# Shaping a minibinder for a bacterial phosphoribosyltransferase domain

A phenylalanine sits partway along a strand of the target, its aromatic ring flanked in sequence by a valine and an alanine. The target is a bacterial phosphoribosyltransferase domain-containing protein, and the site takes in this strand along with nearby strands, helices and loops.

Target sequence: MTLVPVPRSAPLPDGALWPARVIADLLVEGGFGADVLPCLERVVAVPKSASSPASERPLWHRHYETIAANVDLLQPAQITLVDDVLTMGRTSYACAQRLHEAFPNAEIRVFAVIRTQGFIPDVVDIVDPSVGTITGYPSGKTMRDP

Starting design, a 63-residue minibinder: MKKYTYYFLKDFSAKTKEDAAKKLKEFQKFVEEANKNKDKLPEKLKKFYKKLKKSAKKFAKLQ

Backbone model:
């Protein structure tokens, strides 16, 4: 299992915090995943989805356009994308599409620490893991279930 | 029209956009502390790290 951190919404300056990379490193140290492959790079900034109004949030195509995969000869069979916060999964979907192009035989899954559900009662503690699906559409929308 | 399995540890919601931003900022600060203090884990980081490891084991079993 190879962990690929989801890039930030902006290009990464040297020494800057990359939350998904920090989480991926902790996961490997904890015995989940064999290594971290930081092959995805945000080359043009986009608005942060979690802190932006819905009307200003990029569709998955914009994330796809602004994220590059820097690949070498490594051919992982199983990839887990790692992110800190997932909203509608547009960034994760775009990253998965980039990885599918780079590694067509790899099975790709997504792991996020936090999922936001909008304005309903708070979940203040880490709960037991839940599984769902993210679907991307030609319109640029994504749907997660649940 | 591609589907990807996703997995999450914590589900949260907020009554306002401002409350949501506040909670995400708190989480980002926690990640910053984890990054700075990898070699000595403060008590908050140890608790999060233990929960993350337990959840990663459960996630591995769902595959």
């Amino acid at each position: 299992m190879t962990l690929v951190p989801v890039p930030r919404s902006a290009p990464l300056p040297d020494g800057a915090l990359w939350p998904a990379r920090v989480i991926a490193d902790l996961l490997v140290e904890g015995g989940f995943g064999a290594d971290v492959l930081p092959c995805l790079e945000r080359v043009v900034a986009v608005p942060k989805s979690a802190s932006s109004p819905a009307s200003e949030r990029p569709l998955w195509h914009r994330h796809y356009e602004t994220i590059a995969a820097n690949v070498d000869l490594l051919q992982p069979a199983q990839i887990t994308l790692v992110d800190d916060v997932l909203t509608m999964g547009r960034t994760s979907y775009a990253c998965a599409q980039r990885l599918h192009e780079a590694f067509p035989n790899a099975e790709i899954r997504v792991f996020a620490v936090i999922r936001t559900q909008g304005f309903i009662p708070d979940v203040v503690d880490i709960v037991d893991p839940s599984v769902g699906t993210i679907t991307g559409y030609p319109s640029g929308k994504t749907m997660r279930d649940p | 029209m591609k589907k990807y399995t996703y997995y999450f540890l914590k589900d949260f919601s907020a009554k306002t956009k401002e409350d949501a931003a506040k909670k995400l900022k708190e989480f980002q600060k926690f990640v910053e502390e984890a990054n700075k203090n990898k070699d000595k884990l403060p008590e908050k980081l140890k608790k999060f790290y233990k929960k993350l490891k337990k959840s990663a084991k459960k996630f591995a079993k769902l595959q």

Every structure and binding outcome here is computed, and nothing has been measured. Each step tries one or more swaps on the running best. At first that is the starting design, which has no reliable predicted position on the target.

Step 1. Once D11E and L52M are introduced, the design is predicted to bind neither more tightly nor more weakly. E11, on the binder's second strand, forms a salt bridge with target R115 and a hydrogen bond to Q117. M52, on its second helix, rests against target I23, L26 and L27. These plausible contacts bring no advantage, so the starting design stays.

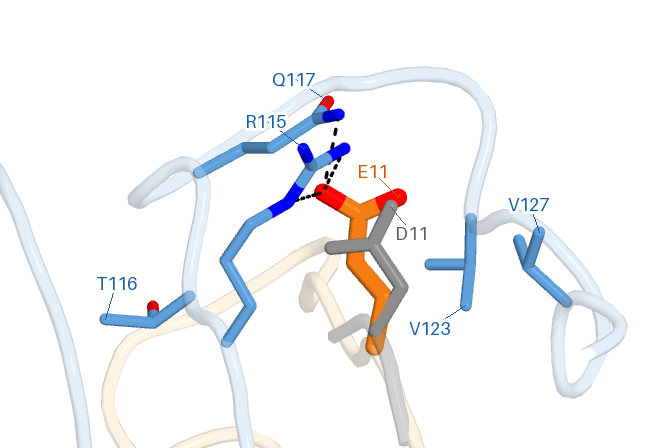
D11E near target R115, Q117 and V127, with the old side chain in gray, the new one in orange and target residues in blue. These views use one predicted model apiece and draw its polar contacts as dashes; the text counts only contacts that most of the models share.

Step 2. Introduce Y7L and S13Q and what you get is no shift in predicted binding. L7, on the first strand, pairs its backbone with target V110 and A112 and lies against F111 and V131. Binder loop residue Q13 only grazes target V123. Neither swap is kept.

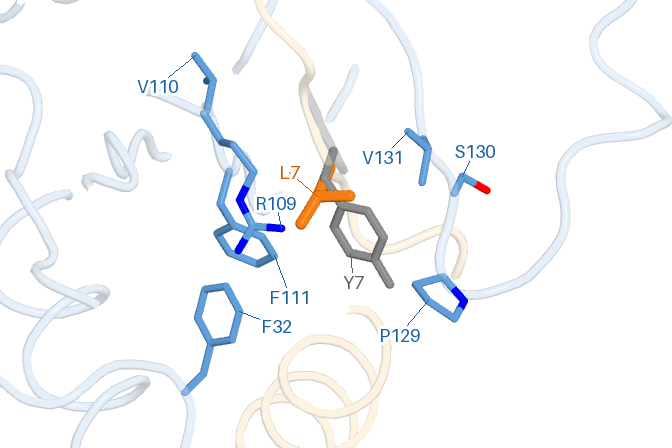
Y7L beside target V110, F111 and V131.

Step 3. The variant with S13A and K15Y shows no change in computed affinity. Both loop residues find nonpolar partners, A13 at target I120 and V123, and Y15 at target P121, but that is evidently not enough. The starting design remains.

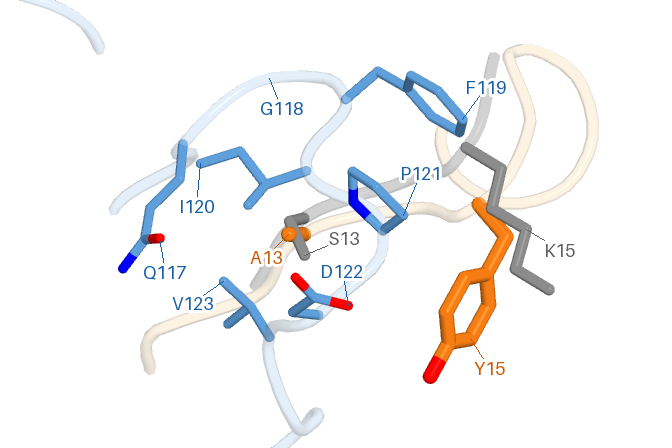
S13A and K15Y near target I120, P121 and V123.

Step 4. If you make K10R, predicted binding stays put. R10, on the second strand, bonds to target V113 and R115 backbone to backbone, which needs nothing particular to arginine. The swap is dropped.

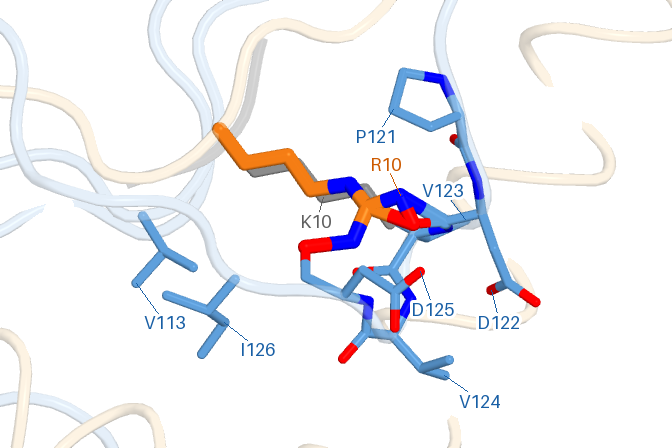
K10R with target V113 and the stretch from P121 to I126.

Step 5. Should Y7H and D11N be adopted, the target is expected to be held more tightly. H7 pairs with the backbone of target V110 and A112 and nestles against F111 and P129 through V131. It also hydrogen-bonds to the backbone of target S130, while N11 bonds to target R115. These polar links may help align the strands, though neither swap can be credited alone. This becomes the running best.

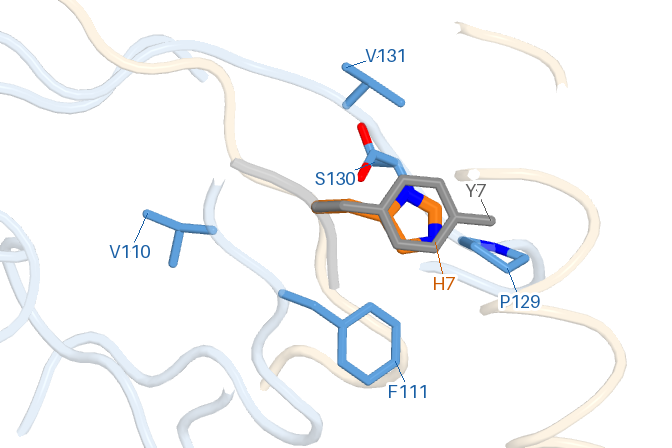
Y7H among target V110, F111, P129, S130 and V131.

Step 6. What A56F produces is tighter predicted binding. On the second helix, alanine reaches only target F32, whereas phenylalanine also meets target M1, L27, T80 and F111. The ring appears to fill a largely hydrophobic hollow that a methyl group leaves open. Nearby contacts shift too, with binder K53 and K57 replacing A60 against target F32. The swap is kept.

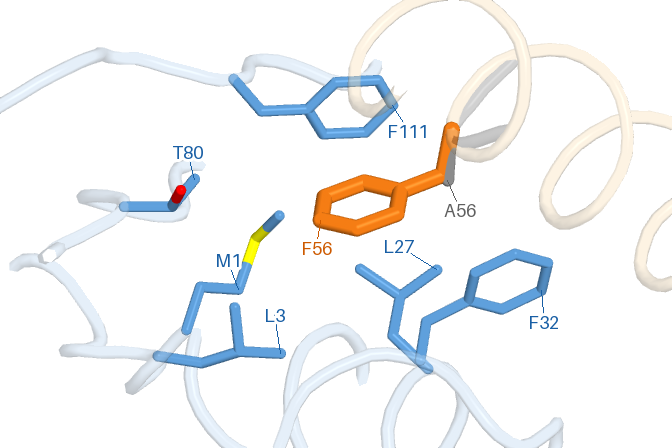
A56F among target M1, L3, L27, F32, T80 and F111.

Step 7. Once Y4F and F59L are introduced, the design becomes a weaker binder in the model. Without its hydroxyl, first-strand position 4 cannot hydrogen-bond to target Q97, and it keeps only Y93 as a partner. On the second helix, L59 retains target F111 but loses T80, R109 and V110. Either loss could explain the decline, and both swaps are discarded.

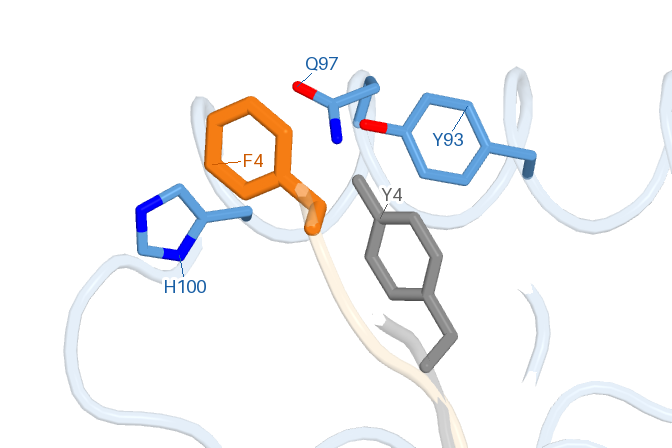
Y4F near target Y93, Q97 and H100, with the old binder laid onto the new pose.

Step 8. Introduce E32L and L41N and you get a steep decline in predicted binding. Beforehand, first-helix E32 brushes target L17 and loop residue L41 leans on target L26. Afterward, the binder cannot be placed reliably at all. Making a hydrophobic contact polar may contribute, but there are no new contacts to check. The running best stands.

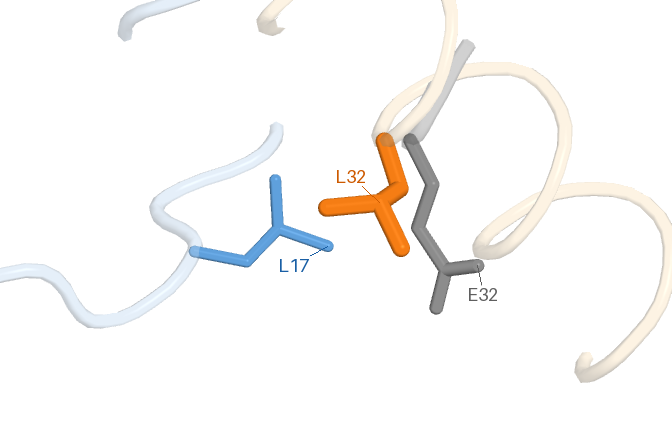
E32L beside target L17.

Step 9. The variant with A20Q and K58Y shows a gain in computed affinity. A20, on the first helix, has no steady partner, but the longer glutamine reaches target G118 and F119 and hydrogen-bonds to the G118 backbone. On the second helix, Y58 turns a glancing contact with target P129 into real packing, as aromatic rings often do with proline. Both are carried forward.

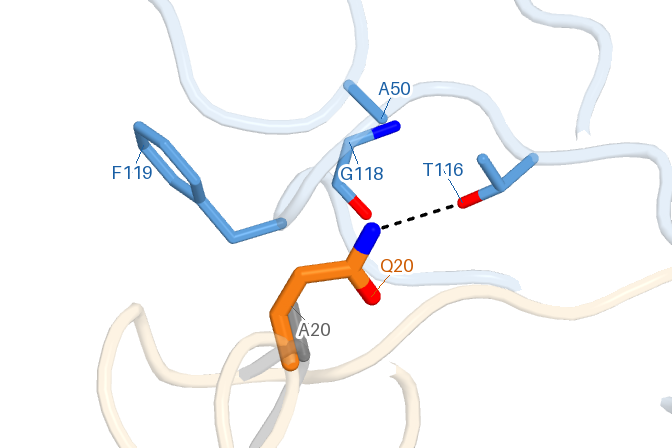
A20Q near target T116, G118 and F119.

Step 10. If you make S55W and Y58F, predicted binding goes down sharply. S55, on the second helix, only skims target F111 and P129, while tryptophan presses on both and on S130. Binder H7 loses its F111 contact and S130 hydrogen bond, T5 leaves target R109, and F58 has no steady partner. The bulky indole may be crowding the first strand. Neither swap survives.

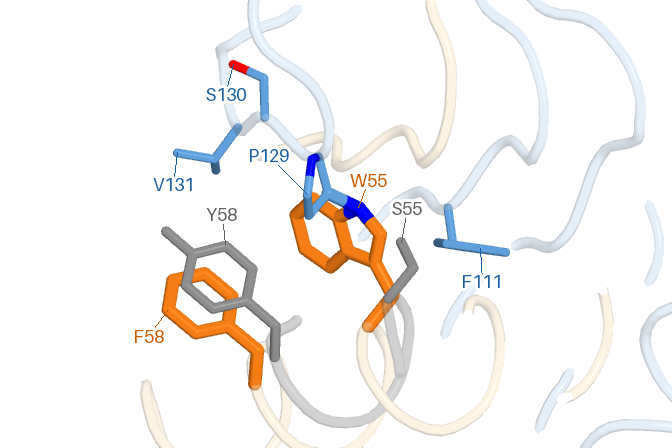
S55W and Y58F near target F111, P129, S130 and V131.

Step 11. Should Y58F be adopted alone, the target is expected to be held about equally tightly. The ring still covers target P129 and adds V131, so the hydroxyl seems dispensable. That points to the tryptophan, alone or in combination, as the trouble in step 10. The running best keeps Y58.

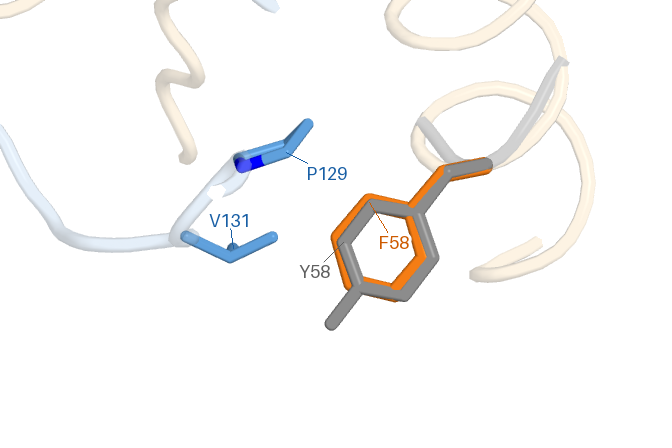
Y58F beside target P129 and V131.

Step 12. What M1W and K17R produce is weaker predicted binding. At the binder's tip, W1 keeps target Y137 and trades T135 for P138. On the first helix, R17 keeps target F119 and bonds to the backbone of target S52, but it also comes close to target R57. Repulsion between the positive charges may outweigh the new bond. Both are dropped.

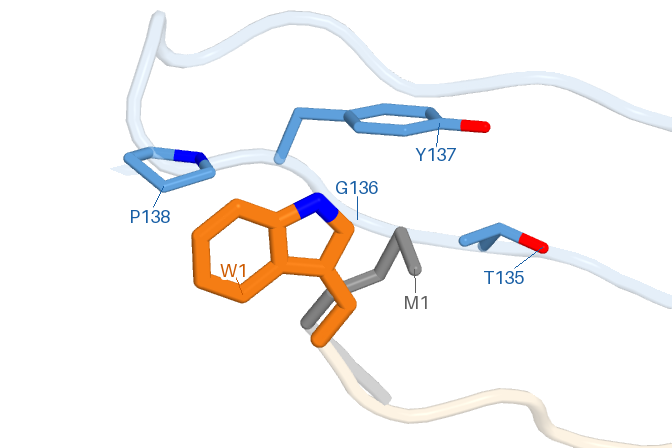
M1W near target T135, Y137 and P138.

Step 13. Once L24D and F59D are introduced, the design is predicted to be a far weaker binder. First-helix L24 normally sits on target V85, and F59 on target T80, R109, V110 and F111. With the aspartates, no dependable pose remains, probably because burying charge against such surfaces is costly. The running best is unchanged.

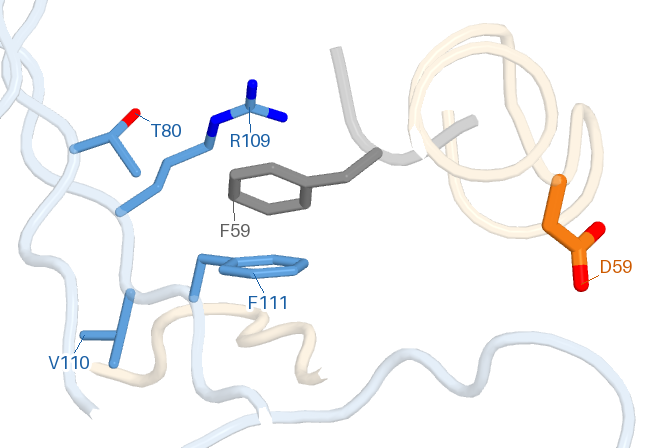
F59D near target T80, R109, V110 and F111, with the variant laid onto the earlier design's pose.

Step 14. Introduce L9I and Y58L and you get a decline in modelled binding. I9, in the loop between the strands, keeps its backbone bonds to target A112 and V113 and adds contact with F111, while L58 still meets target P129. Binder T5 loses target R109, but the contacts do not clearly explain the result. The pair is set aside.

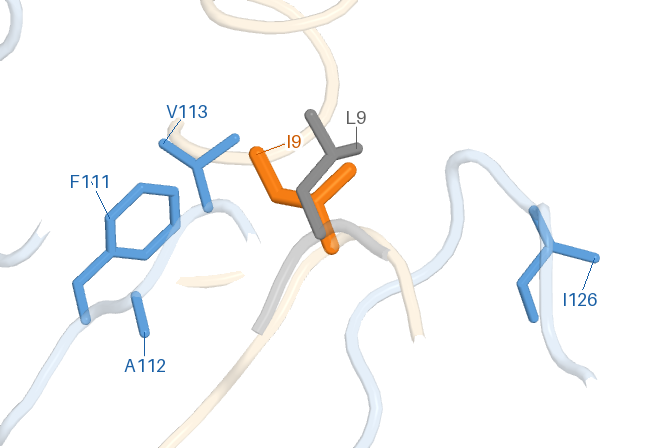
L9I near target F111, A112, V113 and I126.

Step 15. The variant with H7L and L9V shows a gain in predicted affinity. Both positions keep their backbone pairing. L7 gives up the hydrogen bond to target S130 but stays on F111 and V131, and V9 touches target F111 as well as V113. Since I9 also reaches F111, that contact alone is an unlikely explanation, and the two side chains may simply fit better together. Both join the running best.

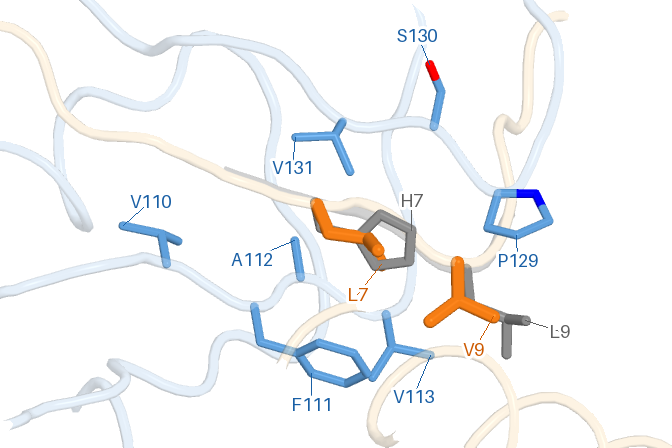
H7L and L9V near target F111, V113, S130 and V131.

Step 16. If you make F12L and S55L, predicted binding goes down a long way. L12, on the second strand, keeps target I114 and the backbone bonds to R115 and Q117, and adds T116. L55 keeps target P129 but loses the F111 contact that serine makes. As in step 10, a larger residue at 55 may not fit. Neither is kept.

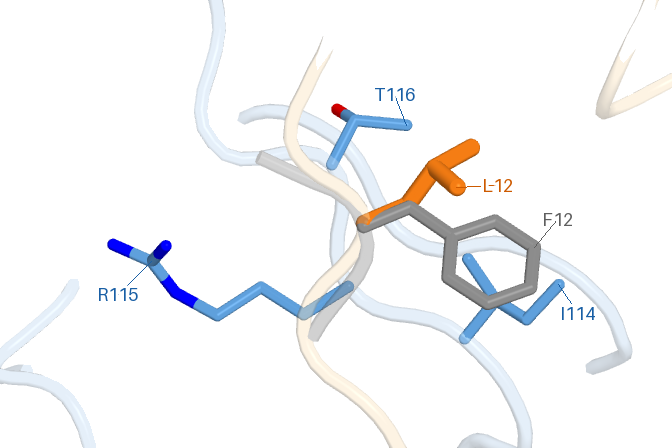
F12L beside target I114, R115 and T116.

Step 17. Should V9L, F59L and L62F be adopted, the target is expected to be held far more weakly. L9 loses target F111, and L59 loses target V110, F111 and the hydrogen bond to R109. Near the end of the second helix, F62 meets target V131 as leucine does. Thinner packing around F111 is a plausible cause, and all three swaps are rejected.

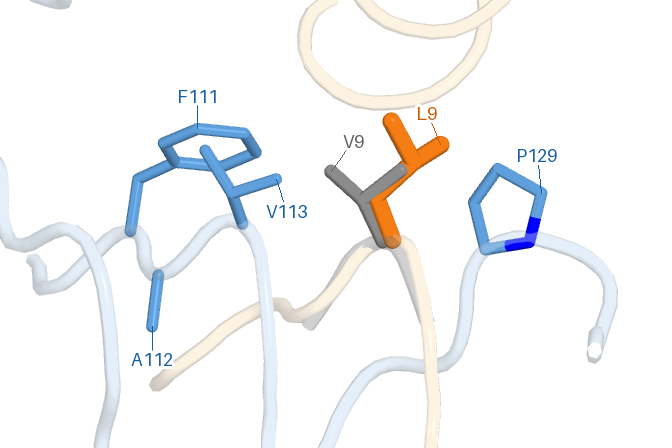
V9L near target F111, A112, V113 and P129.

Step 18. What F12L, T16S and A60I produce is tighter predicted binding. L12 preserves phenylalanine's contacts, and loop residue S16 just brushes target F119. On the second helix, A60 only grazes target M1 and R109, whereas I60 settles on target F32, perhaps extending the hydrophobic patch. All three are kept, with the credit shared. Leucine's acceptance at 12 makes S55L the likelier culprit in step 16.

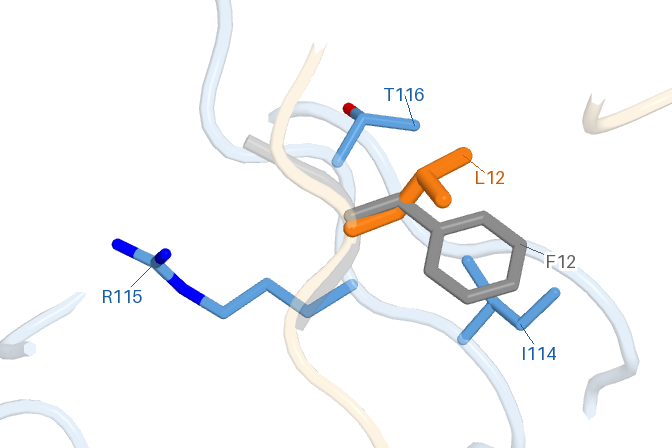
F12L with target I114, R115 and T116.

Step 19. Once V9L and L62F are introduced, the design becomes a far weaker binder in the model. L9 keeps valine's partners, but F62 leaves target V131 and scarcely reaches R109. Binder T5 and L7 lose target R109 and P129 respectively, hinting that extra bulk disturbs the first strand. The pair fares badly even without F59L, and it is not kept.

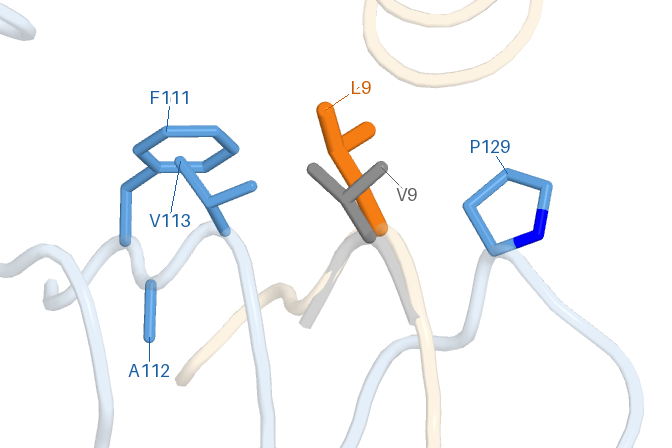
V9L beside target F111, A112, V113 and P129.

The overall best is the design from step 18, predicted to bind far better than the start. It carries Y7L, L9V, D11N, F12L, T16S, A20Q, A56F, K58Y and A60I.

Final design: MKKYTYLFVKNLSAKSKEDQAKKLKEFQKFVEEANKNKDKLPEKLKKFYKKLKKSFKYFIKLQ

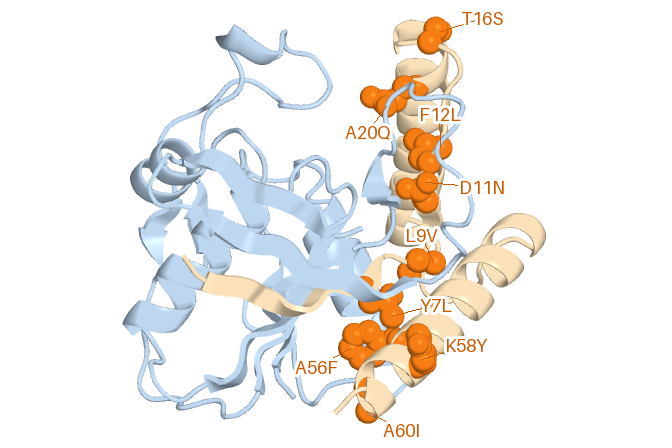
The whole final complex, with the target in pale blue, the binder in pale orange and side chains that differ from the start as orange spheres.

The predictions favor a binder that pairs its strands with the target's backbone, along V110 to Q117 and S130 to G136, and surrounds target F111 with well-fitted hydrophobic groups. That means leucine at binder position 7 together with valine at 9, and phenylalanines at 56 and 59. F56 has the clearest individual support, and I60 joins it on target F32. Binder Y6, F8, L24 and F27 supply further packing, while 58 accepts tyrosine or phenylalanine and 12 accepts phenylalanine or leucine.

The favored polar groups have definite partners: binder Y4 with target Q97, and N11 with target R115 and Q117. Glutamine at 20 has the length to reach the target's loop at F119.

The predictions also favor keeping position 55 small. Most other warnings come from combined swaps, so they apply to pairs: aspartates at 24 and 59, Y4F with F59L, E32L with L41N, M1W with K17R, L9I with Y58L, and V9L with L62F. This target appears to reward added bulk in the hollow by its F32, and to penalize it where the binder's second helix and first strand already share the surface around F111 and P129.